The target is a response regulator transcription factor from Pseudomonadota, possibly a single domain of it.

Target sequence: MNNTRPVIPTVHTVLVIDDIPANFDVAVEHLEARGYRVVIAQDGEEGFQRAVFVQPDLILLDVMLPGQDGFEICRRLKADAKTSGIPVIFMTALSEENDKLAGFKAGGIDYVTKPLCISEVIARVDTHIKLHSMQKQQLTVVKMHT

Starting minibinder sequence: SGRAELSAPRREMLARQRRLVEVLLEQVPDFGEDGEPYRREMLEALARDDITAAMDAVYRYFEAENEENQ

Modelled complex:
């Protein structure tokens, strides 16, 4: 299979912003088993600071944070040049059209509904990290080949 | 009509997803026999502007690729 040289093994990092980490114990376990480094933030301010410092490859963001609107946190992430390029997947218990529309306005790339389906979370995290990497590689190649 | 009027932010997310599908199609020169049905689904979905279907095909393509690496 590996007739393509493996790139330097990169530990991809997923930042989870959720005030109740126990809700994600199984999802985190599965993400770590797939080789991801998982970083957890328990509120939006901690989440933003970790996003800047850690530079995760993807953010899973709970819409329902105490005292904070997860869509507003996403808007803040997308407004800051240091974090605007990081794909955001919302985690929401709200299935109404208005909540999905707010997520679209906030700049998220996808969403998953609670209660979380582990296979769905893994598939979306895997996919968006791979697509984001390909998109960045394409931009790098273009810049190197003028 | 309400969908059309409220679709501007949805169009932005779908445009981001369309670009990702296009990047995949551009950067993978050969999907192989096992991957070619997914490539066809992606192209057909893009041709009818059904980005949700295109992304579903992308998810399934990567899931299938992950199941067997050798």
């Amino acid at each position: 299979m590996n007739n393509t040289r493996p790139v330097i093994p990169t530990v991809h990092t997923v930042l989870v912003i959720d005030d109740i980490p126990a809700n994600f114990d199984v999802a985190v376990e599965h993400l770590e088993a797939r080789g991801y480094r998982v970083v957890i933030a328990q509120d939006g301010e901690e989440g933003f600071q970790r996003a800047v410092f850690v530079q995760p490859d993807l953010i899973l963001l709970d819409v329902m944070l105490p005292g904070q609107d997860g869509f507003e946190i996403c808007r803040r992430l997308k407004a800051d040049a240091k974090t605007s390029g990081i794909p955001v997947i919302f985690m929401t218990a709200l299935s109404e059209e208005n909540d999905k529309l707010a997520g679209f306005k906030a700049g998220g790339i996808d969403y998953v509904t609670k209660p979380l389906c582990i296979s769905e979370v893994i598939a979306r995290v895997d996919t968006h990290i791979k697509l984001h990497s390909m998109q960045k590689q394409q931009l790098t190649v273009v810049k190197m080949h003028t | 009509s309400g969908r059309a009027e409220l679709s501007a932010p949805r169009r932005e997310m779908l445009a981001r997803q369309r670009r990702l599908v296009e990047v995949l199609l551009e950067q993978v020169p050969d999907f192989g026999e096992d991957g070619e049905p997914y490539r066809r689904e992606m192209l057909e979905a893009l041709a009818r502007d059904d980005i949700t279907a295109a992304m579903d095909a992308v998810y399934r393509y990567f899931e299938a690729e992950n199941e067997e690496n050798q």

All structures and effects described here come from computation, not from experiment.

Under Leu24Met, the first candidate, predicted binding to the target is essentially unaffected. Leu24, in the binder's first helix, rests against the target's Leu131 and Met134, and methionine does the same, while binder Met13 picks up a contact with target Asp110. This nonpolar patch seems to accept either a branched or a flexible side chain of similar size. The starting sequence remains the best design so far.

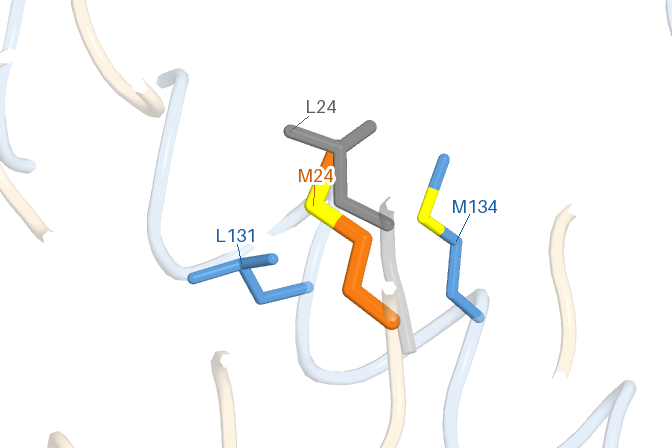
Leu24Met beside target Leu131 and Met134, with the old side chain in gray, the new one in orange and the target's residues in blue. Dashes in these pictures mark polar contacts in a single prediction; some don't hold up in repeat predictions, and the text doesn't count them.

Given Leu20Tyr, the candidate is expected to fall short of the best design so far in binding the target. One helical turn before position 24, the binder's Leu20 lies against the target's Ile109, Leu131 and Gln135. With tyrosine there, the complex cannot be modelled reliably. A rigid ring with a polar tip may fit poorly in this largely nonpolar space, and leucine stays.

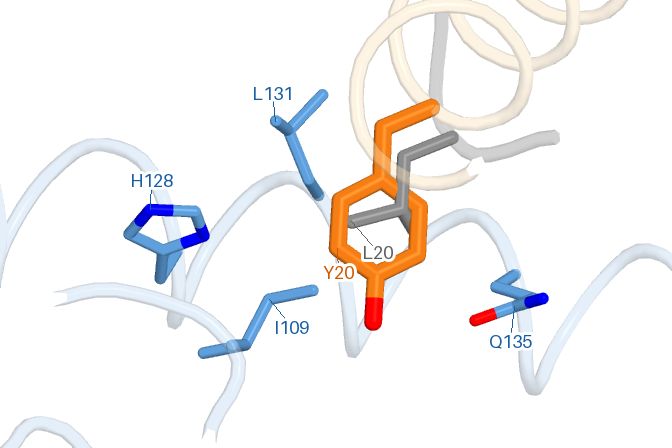
Leu20Tyr with target Ile109, His128, Leu131 and Gln135.

With the best design so far as the baseline, Glu63Trp leaves predicted affinity about level. Glu63, in the binder's third helix, touches the target's Ala123, whereas tryptophan finds no lasting partner. The old contact appears to be worth little in this design, and the large ring supplies nothing in its place. The change is not kept.

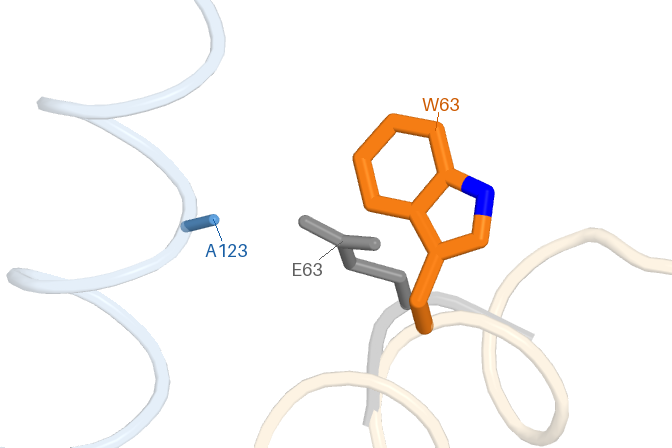
Glu63Trp near target Ala123.

The candidate combining Arg16Gln, Leu24Phe, Val58Leu and Phe62Leu is predicted to associate with the target less readily than the best design so far. In the first helix, Arg16 normally lies against the target's Gly107 and Ile109 and hydrogen-bonds to the backbone of Gly108, while Leu24 covers target Leu131 and Met134. In the third helix, Val58 grazes the target's Thr127 and Leu131, and Phe62 rests on both and on Lys130. The altered binder has no dependable placement. Reshaping several side chains around target Leu131 may spoil the fit, but no single change can be blamed, and all are dropped.

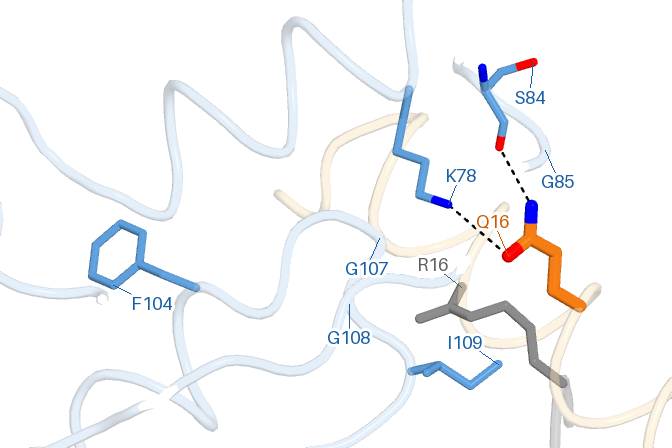
Arg16Gln with target Lys78, Ser84, Gly85, Phe104, Gly107, Gly108 and Ile109.

Setting Gln70Glu against the best design so far gives a tie in predicted binding. This is the binder's last residue, in a loop, and neither side chain makes sustained contact with the target. The added negative charge presumably has nothing to act on, and it is not adopted.

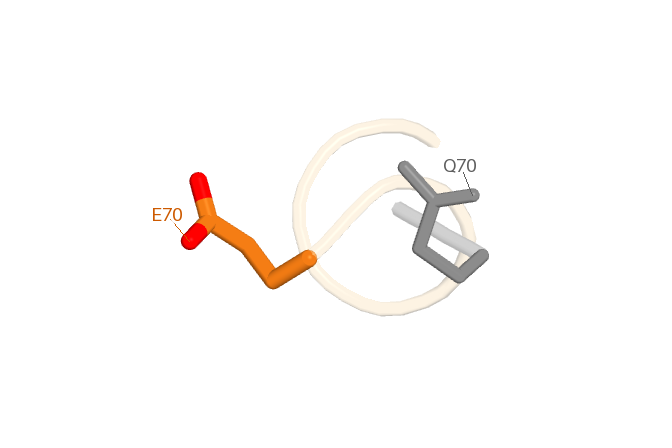
Gln70Glu, with the old binder laid onto the new pose and no target residue near enough to draw.

The candidate with Pro9Ala, Arg16Gln, Glu63Gln and Asn66Asp looks, in the prediction, like neither a better nor a worse binder than the best design so far. In the first helix, Ala9 only brushes the target's Phe104 and Lys105, where proline sat firmly, along with Leu101. Gln16 keeps target Ile109 but loses the backbone hydrogen bond to Gly108. In the third helix, Gln63 still touches target Ala123. Asp66 trades asparagine's hydrogen bonds to the target's Asp126 and Lys130 for salt bridges with Arg34 and Lys130, but brings its negative charge close to Asp126. Binder Tyr59 also loses its hydrogen bond to target His128. Gains and losses may cancel, and none of these changes goes forward.

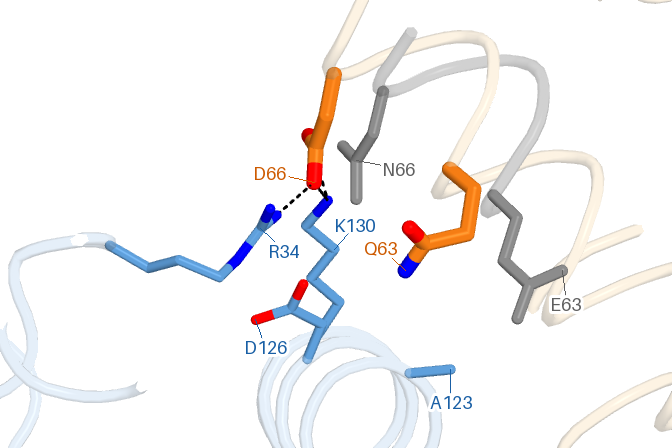
Asn66Asp and Glu63Gln with target Arg34, Ala123, Asp126 and Lys130.

Under Val58Ile, computed binding is much the same. The extra carbon turns a glancing contact from the third helix into real packing against the target's Leu131. Meanwhile, binder Pro9 loses target Phe104 and binder Glu63 loses target Ala123, which may offset the local gain. Valine stays.

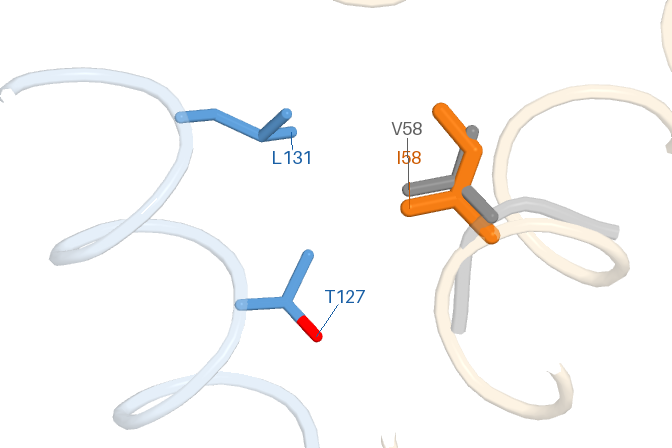
Val58Ile beside target Thr127 and Leu131.

Given Arg10Tyr, the candidate is expected to roughly equal the best design so far in binding. Early in the first helix, both side chains lie against the target's Phe104. An aromatic partner for that ring apparently offers no more than arginine's long stem and flat end already do, so the starting design still stands.

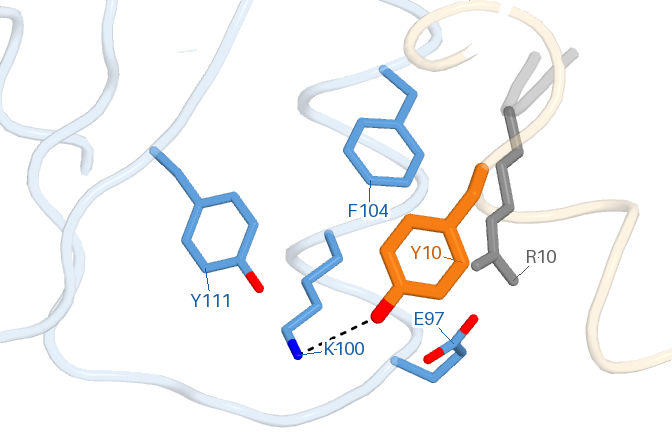
Arg10Tyr with target Glu97, Lys100, Phe104 and Tyr111.

Relative to the best design so far, Asn66Tyr raises predicted affinity greatly. Near the end of the third helix, asparagine's hydrogen bonds to the target's Asp126 and Lys130 give way to a ring packed against target Arg34. Binder Glu63 leaves target Ala123 to form a salt bridge with the same arginine, and binder Met13 gains a contact with target Gly108. Aromatic rings pair well with arginine, and this packing, together with the salt bridge, probably outweighs hydrogen bonds that must compete with water. This candidate becomes the best design so far.

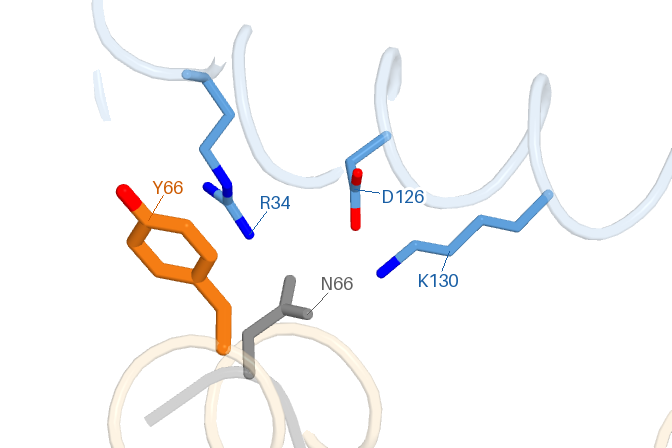
Asn66Tyr with target Arg34, Asp126 and Lys130.

With Met55Phe, the binder is predicted to associate far less readily than the best design so far. Met55, in the third helix, only skims the target's Thr127, His128 and Leu131, yet the phenylalanine candidate yields no trustworthy complex. Those light contacts do not explain so large a loss, though the interface as currently arranged may struggle to accommodate a rigid ring. The change is set aside.

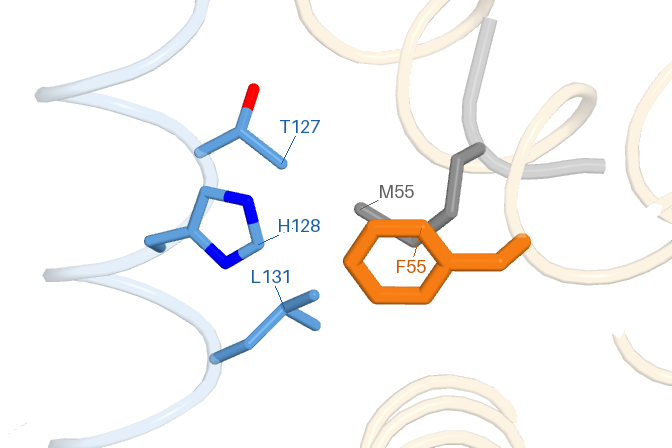
Met55Phe near target Thr127, His128 and Leu131.

Between Glu63Leu and the best design so far, the predicted advantage lies heavily with the existing design. Leucine reaches the target's Ser119 but cannot keep glutamate's salt bridge to Arg34, and binder Met13 loses target Gly108. In this setting the charge pair next to binder Tyr66 seems to be worth more than a small packing contact, so glutamate is retained.

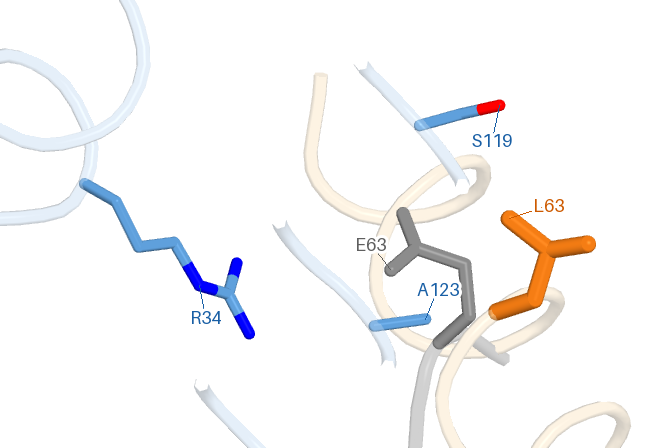
Glu63Leu with target Arg34, Ser119 and Ala123.

The Phe62Leu candidate is modelled as a much worse binder than the best design so far. Phe62 spreads from the third helix across the target's Thr127, Lys130 and Leu131, and with leucine no convincing bound arrangement emerges. The smaller side chain probably cannot cover the same stretch of target helix. This may also have contributed to the earlier loss in the combined candidate containing Phe62Leu. The ring stays.

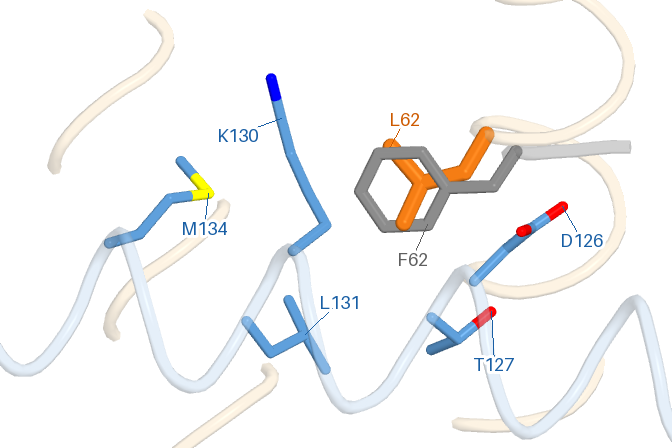
Phe62Leu with target Asp126, Thr127, Lys130, Leu131 and Met134.

Under Leu20Ala, predicted binding is far worse. Leucine links the target's Ile109 and Leu131, a span that alanine's methyl group is unlikely to fill, and the binder's placement becomes uncertain. Taken with the tyrosine result, this suggests that the site needs a nonpolar side chain of about leucine's size and shape. Leu20 is kept.

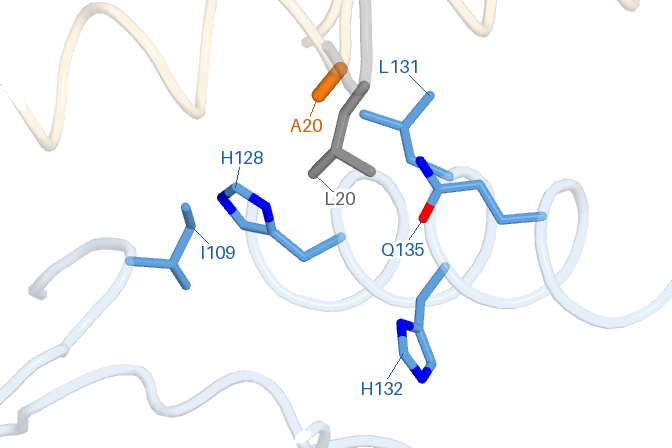
Leu20Ala with target Ile109, His128, Leu131, His132 and Gln135.

Given Met55Asn, the candidate is expected to fall well short of the best design so far in binding. The short, polar asparagine loses methionine's light touch on the target, and the binder shifts. Its Phe62, Glu63 and Tyr66 find new partners in the target's Ala123, Ser119 and His30, respectively. However, binder Met13 lets go of target Gly108 and Ile109, and binder Gln17 loses its hydrogen bond to the Ile109 backbone. Position 55 may help set how both helices sit on the target. The change is discarded.

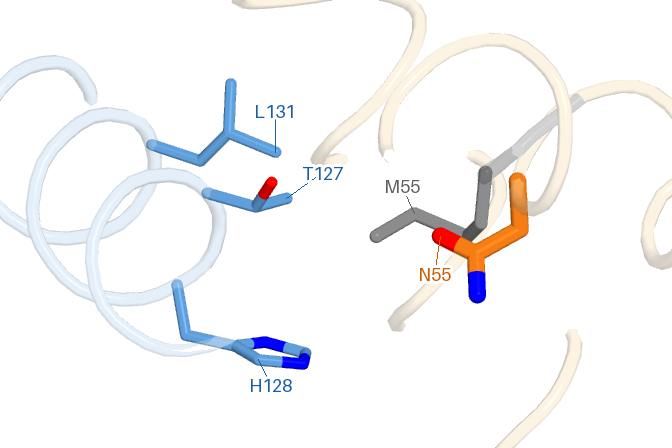
Met55Asn near target Thr127, His128 and Leu131.

Measured against the best design so far, Tyr66Arg lowers predicted affinity. The new arginine still packs against the target's Arg34, but it places positive charge beside positive charge, and binder Glu63 loses its salt bridge to Arg34. Repulsion and the lost pairing are likely reasons for the decline, and the uncharged ring is retained.

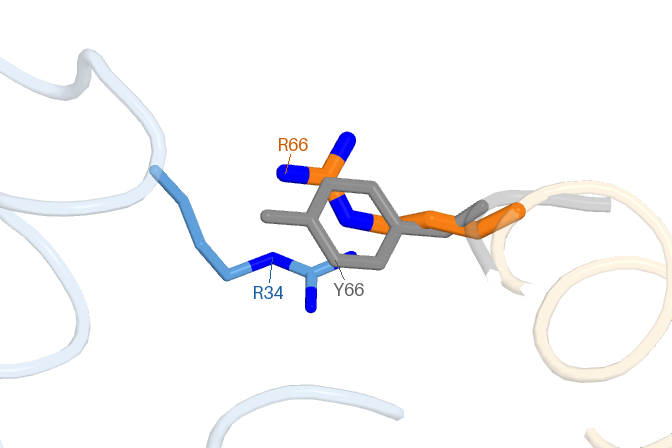
Tyr66Arg beside target Arg34.

With Met55Leu, the modelled binder associates much less readily than the best design so far. Leucine still grazes the target's His128 and Leu131 and loses only a faint contact with Thr127. That difference does not account for the size of the effect, but it shows that nonpolar character alone is not enough here. Methionine remains.

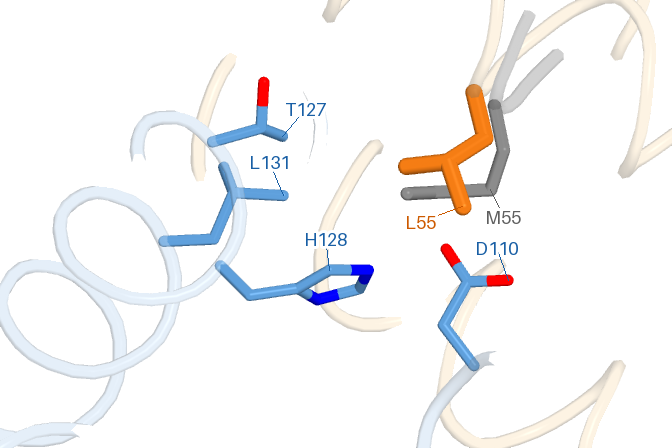
Met55Leu with target Asp110, Thr127, His128 and Leu131.

Comparing the combination of Pro9Ile, Gln17His, Gln27Met and Glu63Leu with the best design so far, the predicted advantage goes to the candidate. Along the first helix, Ile9 adds the target's Leu101 to proline's contact with Lys105, and His17 preserves the hydrogen bond to the backbone of target Ile109. Met27 gives up a hydrogen bond to the backbone of target Met134 but lies along Met134, Gln137 and Gln138. In the third helix, Leu63 again exchanges the salt bridge with target Arg34 for contact with Ser119.

Elsewhere, binder Glu5 forms a salt bridge with target Lys105, and binder Leu6 and Arg10 settle against target Leu101. Binder Met13 loses target Gly108 and Ile109, and binder Tyr59 loses a hydrogen bond to target Arg124. Broader packing at both ends of the first helix may explain the gain, though no change can be credited individually. Glu63Leu was harmful alone, so its partners either compensate for it or alter its effect. All four are carried forward.

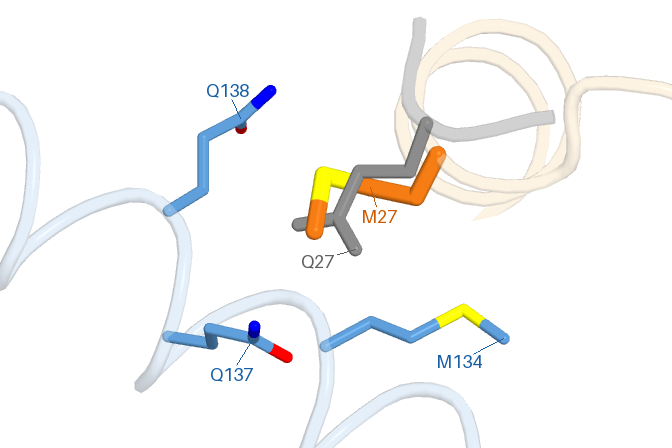
Gln27Met with target Met134, Gln137 and Gln138.

Made on this new background, the Met55Phe candidate looks, by prediction, like a better binder than the best design so far. The ring now packs against the target's His128, which methionine only skimmed. Binder Tyr59 gives up hydrogen bonds to target Asp110 and His128 and its contact with Thr127, resting instead on Glu120 and Ala123, while binder Tyr66 gains target Ser119. Since the same change was very damaging before, the four intervening changes seem to have let the third helix settle in a way that suits the ring. Phe55 is kept.

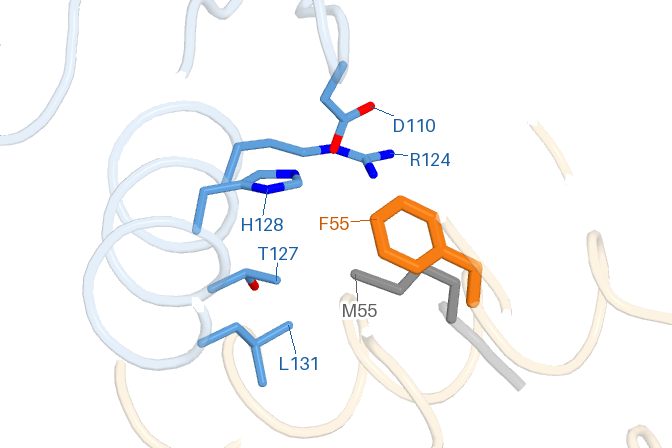
Met55Phe with target Asp110, Arg124, Thr127, His128 and Leu131.

Under Phe55Tyr, predicted binding is worse. Tyrosine keeps the packing on the target's His128, touches Asp110 as well and hydrogen-bonds to both. The richer contacts do not explain the loss, although the new bonds may fail to repay the cost of stripping water from these polar groups. Phenylalanine stays.

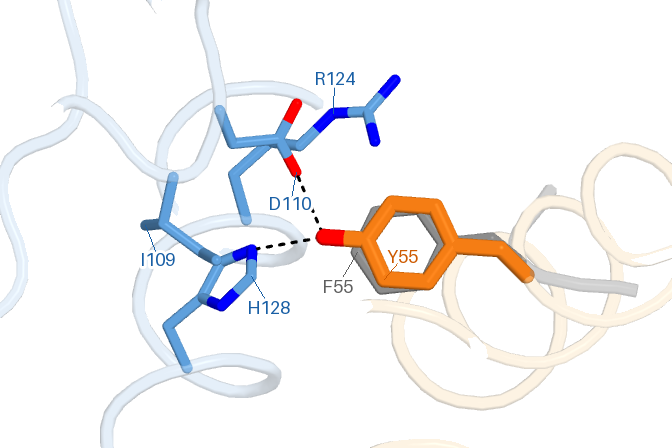
Phe55Tyr with target Ile109, Asp110, Arg124 and His128.

The best design overall carries Pro9Ile, Gln17His, Gln27Met, Met55Phe, Glu63Leu and Asn66Tyr. Its complex is modelled with confidence, and it is predicted to bind far better than the starting design.

Final sequence: SGRAELSAIRREMLARHRRLVEVLLEMVPDFGEDGEPYRREMLEALARDDITAAFDAVYRYFLAEYEENQ

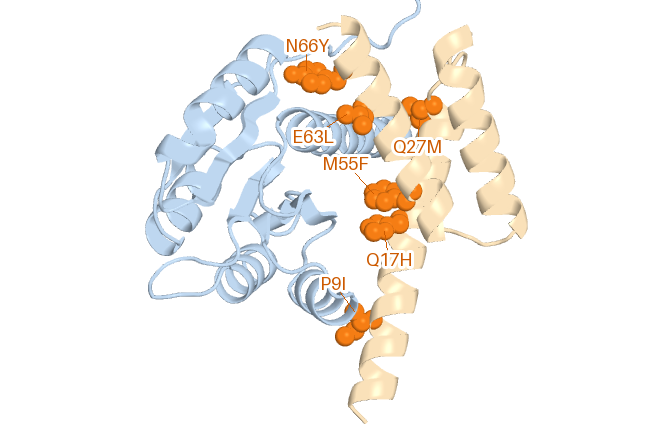
The whole final complex, with the target in pale blue, the binder in pale orange and side chains that differ from the start as orange spheres.

For this target, the predictions favor a largely nonpolar interface carried by the binder's first and third helices. The first needs a medium-sized nonpolar residue at position 20, with leucine the best of those tried, to span the target's Ile109 and Leu131. Leucine or methionine serves at 24, against target Leu131 and Met134. Binder Ile9 and Met13 cover the target's Leu101 region, His17 hydrogen-bonds to the backbone of target Ile109, and Met27 extends the packing to target Gln138, although the changes at 9, 17 and 27 are supported only as part of a group. Salt bridges from binder Glu5 and Arg10 to target Lys105 and Glu97 accompany this packing.

On the third helix, the predictions favor aromatic rings: tyrosine at 66 against the target's Arg34, phenylalanine at 62 across Thr127 and Lys130, and phenylalanine at 55 against His128. The last is favored only once Ile9, His17, Met27 and Leu63 are present. Without that group, methionine is preferred at 55, and glutamate over leucine at 63 when Tyr66 is in place. They argue against making position 20 much smaller or bulkier, shrinking 62, facing target Arg34 with a positive charge, or placing a polar group at 55, even one that forms new hydrogen bonds.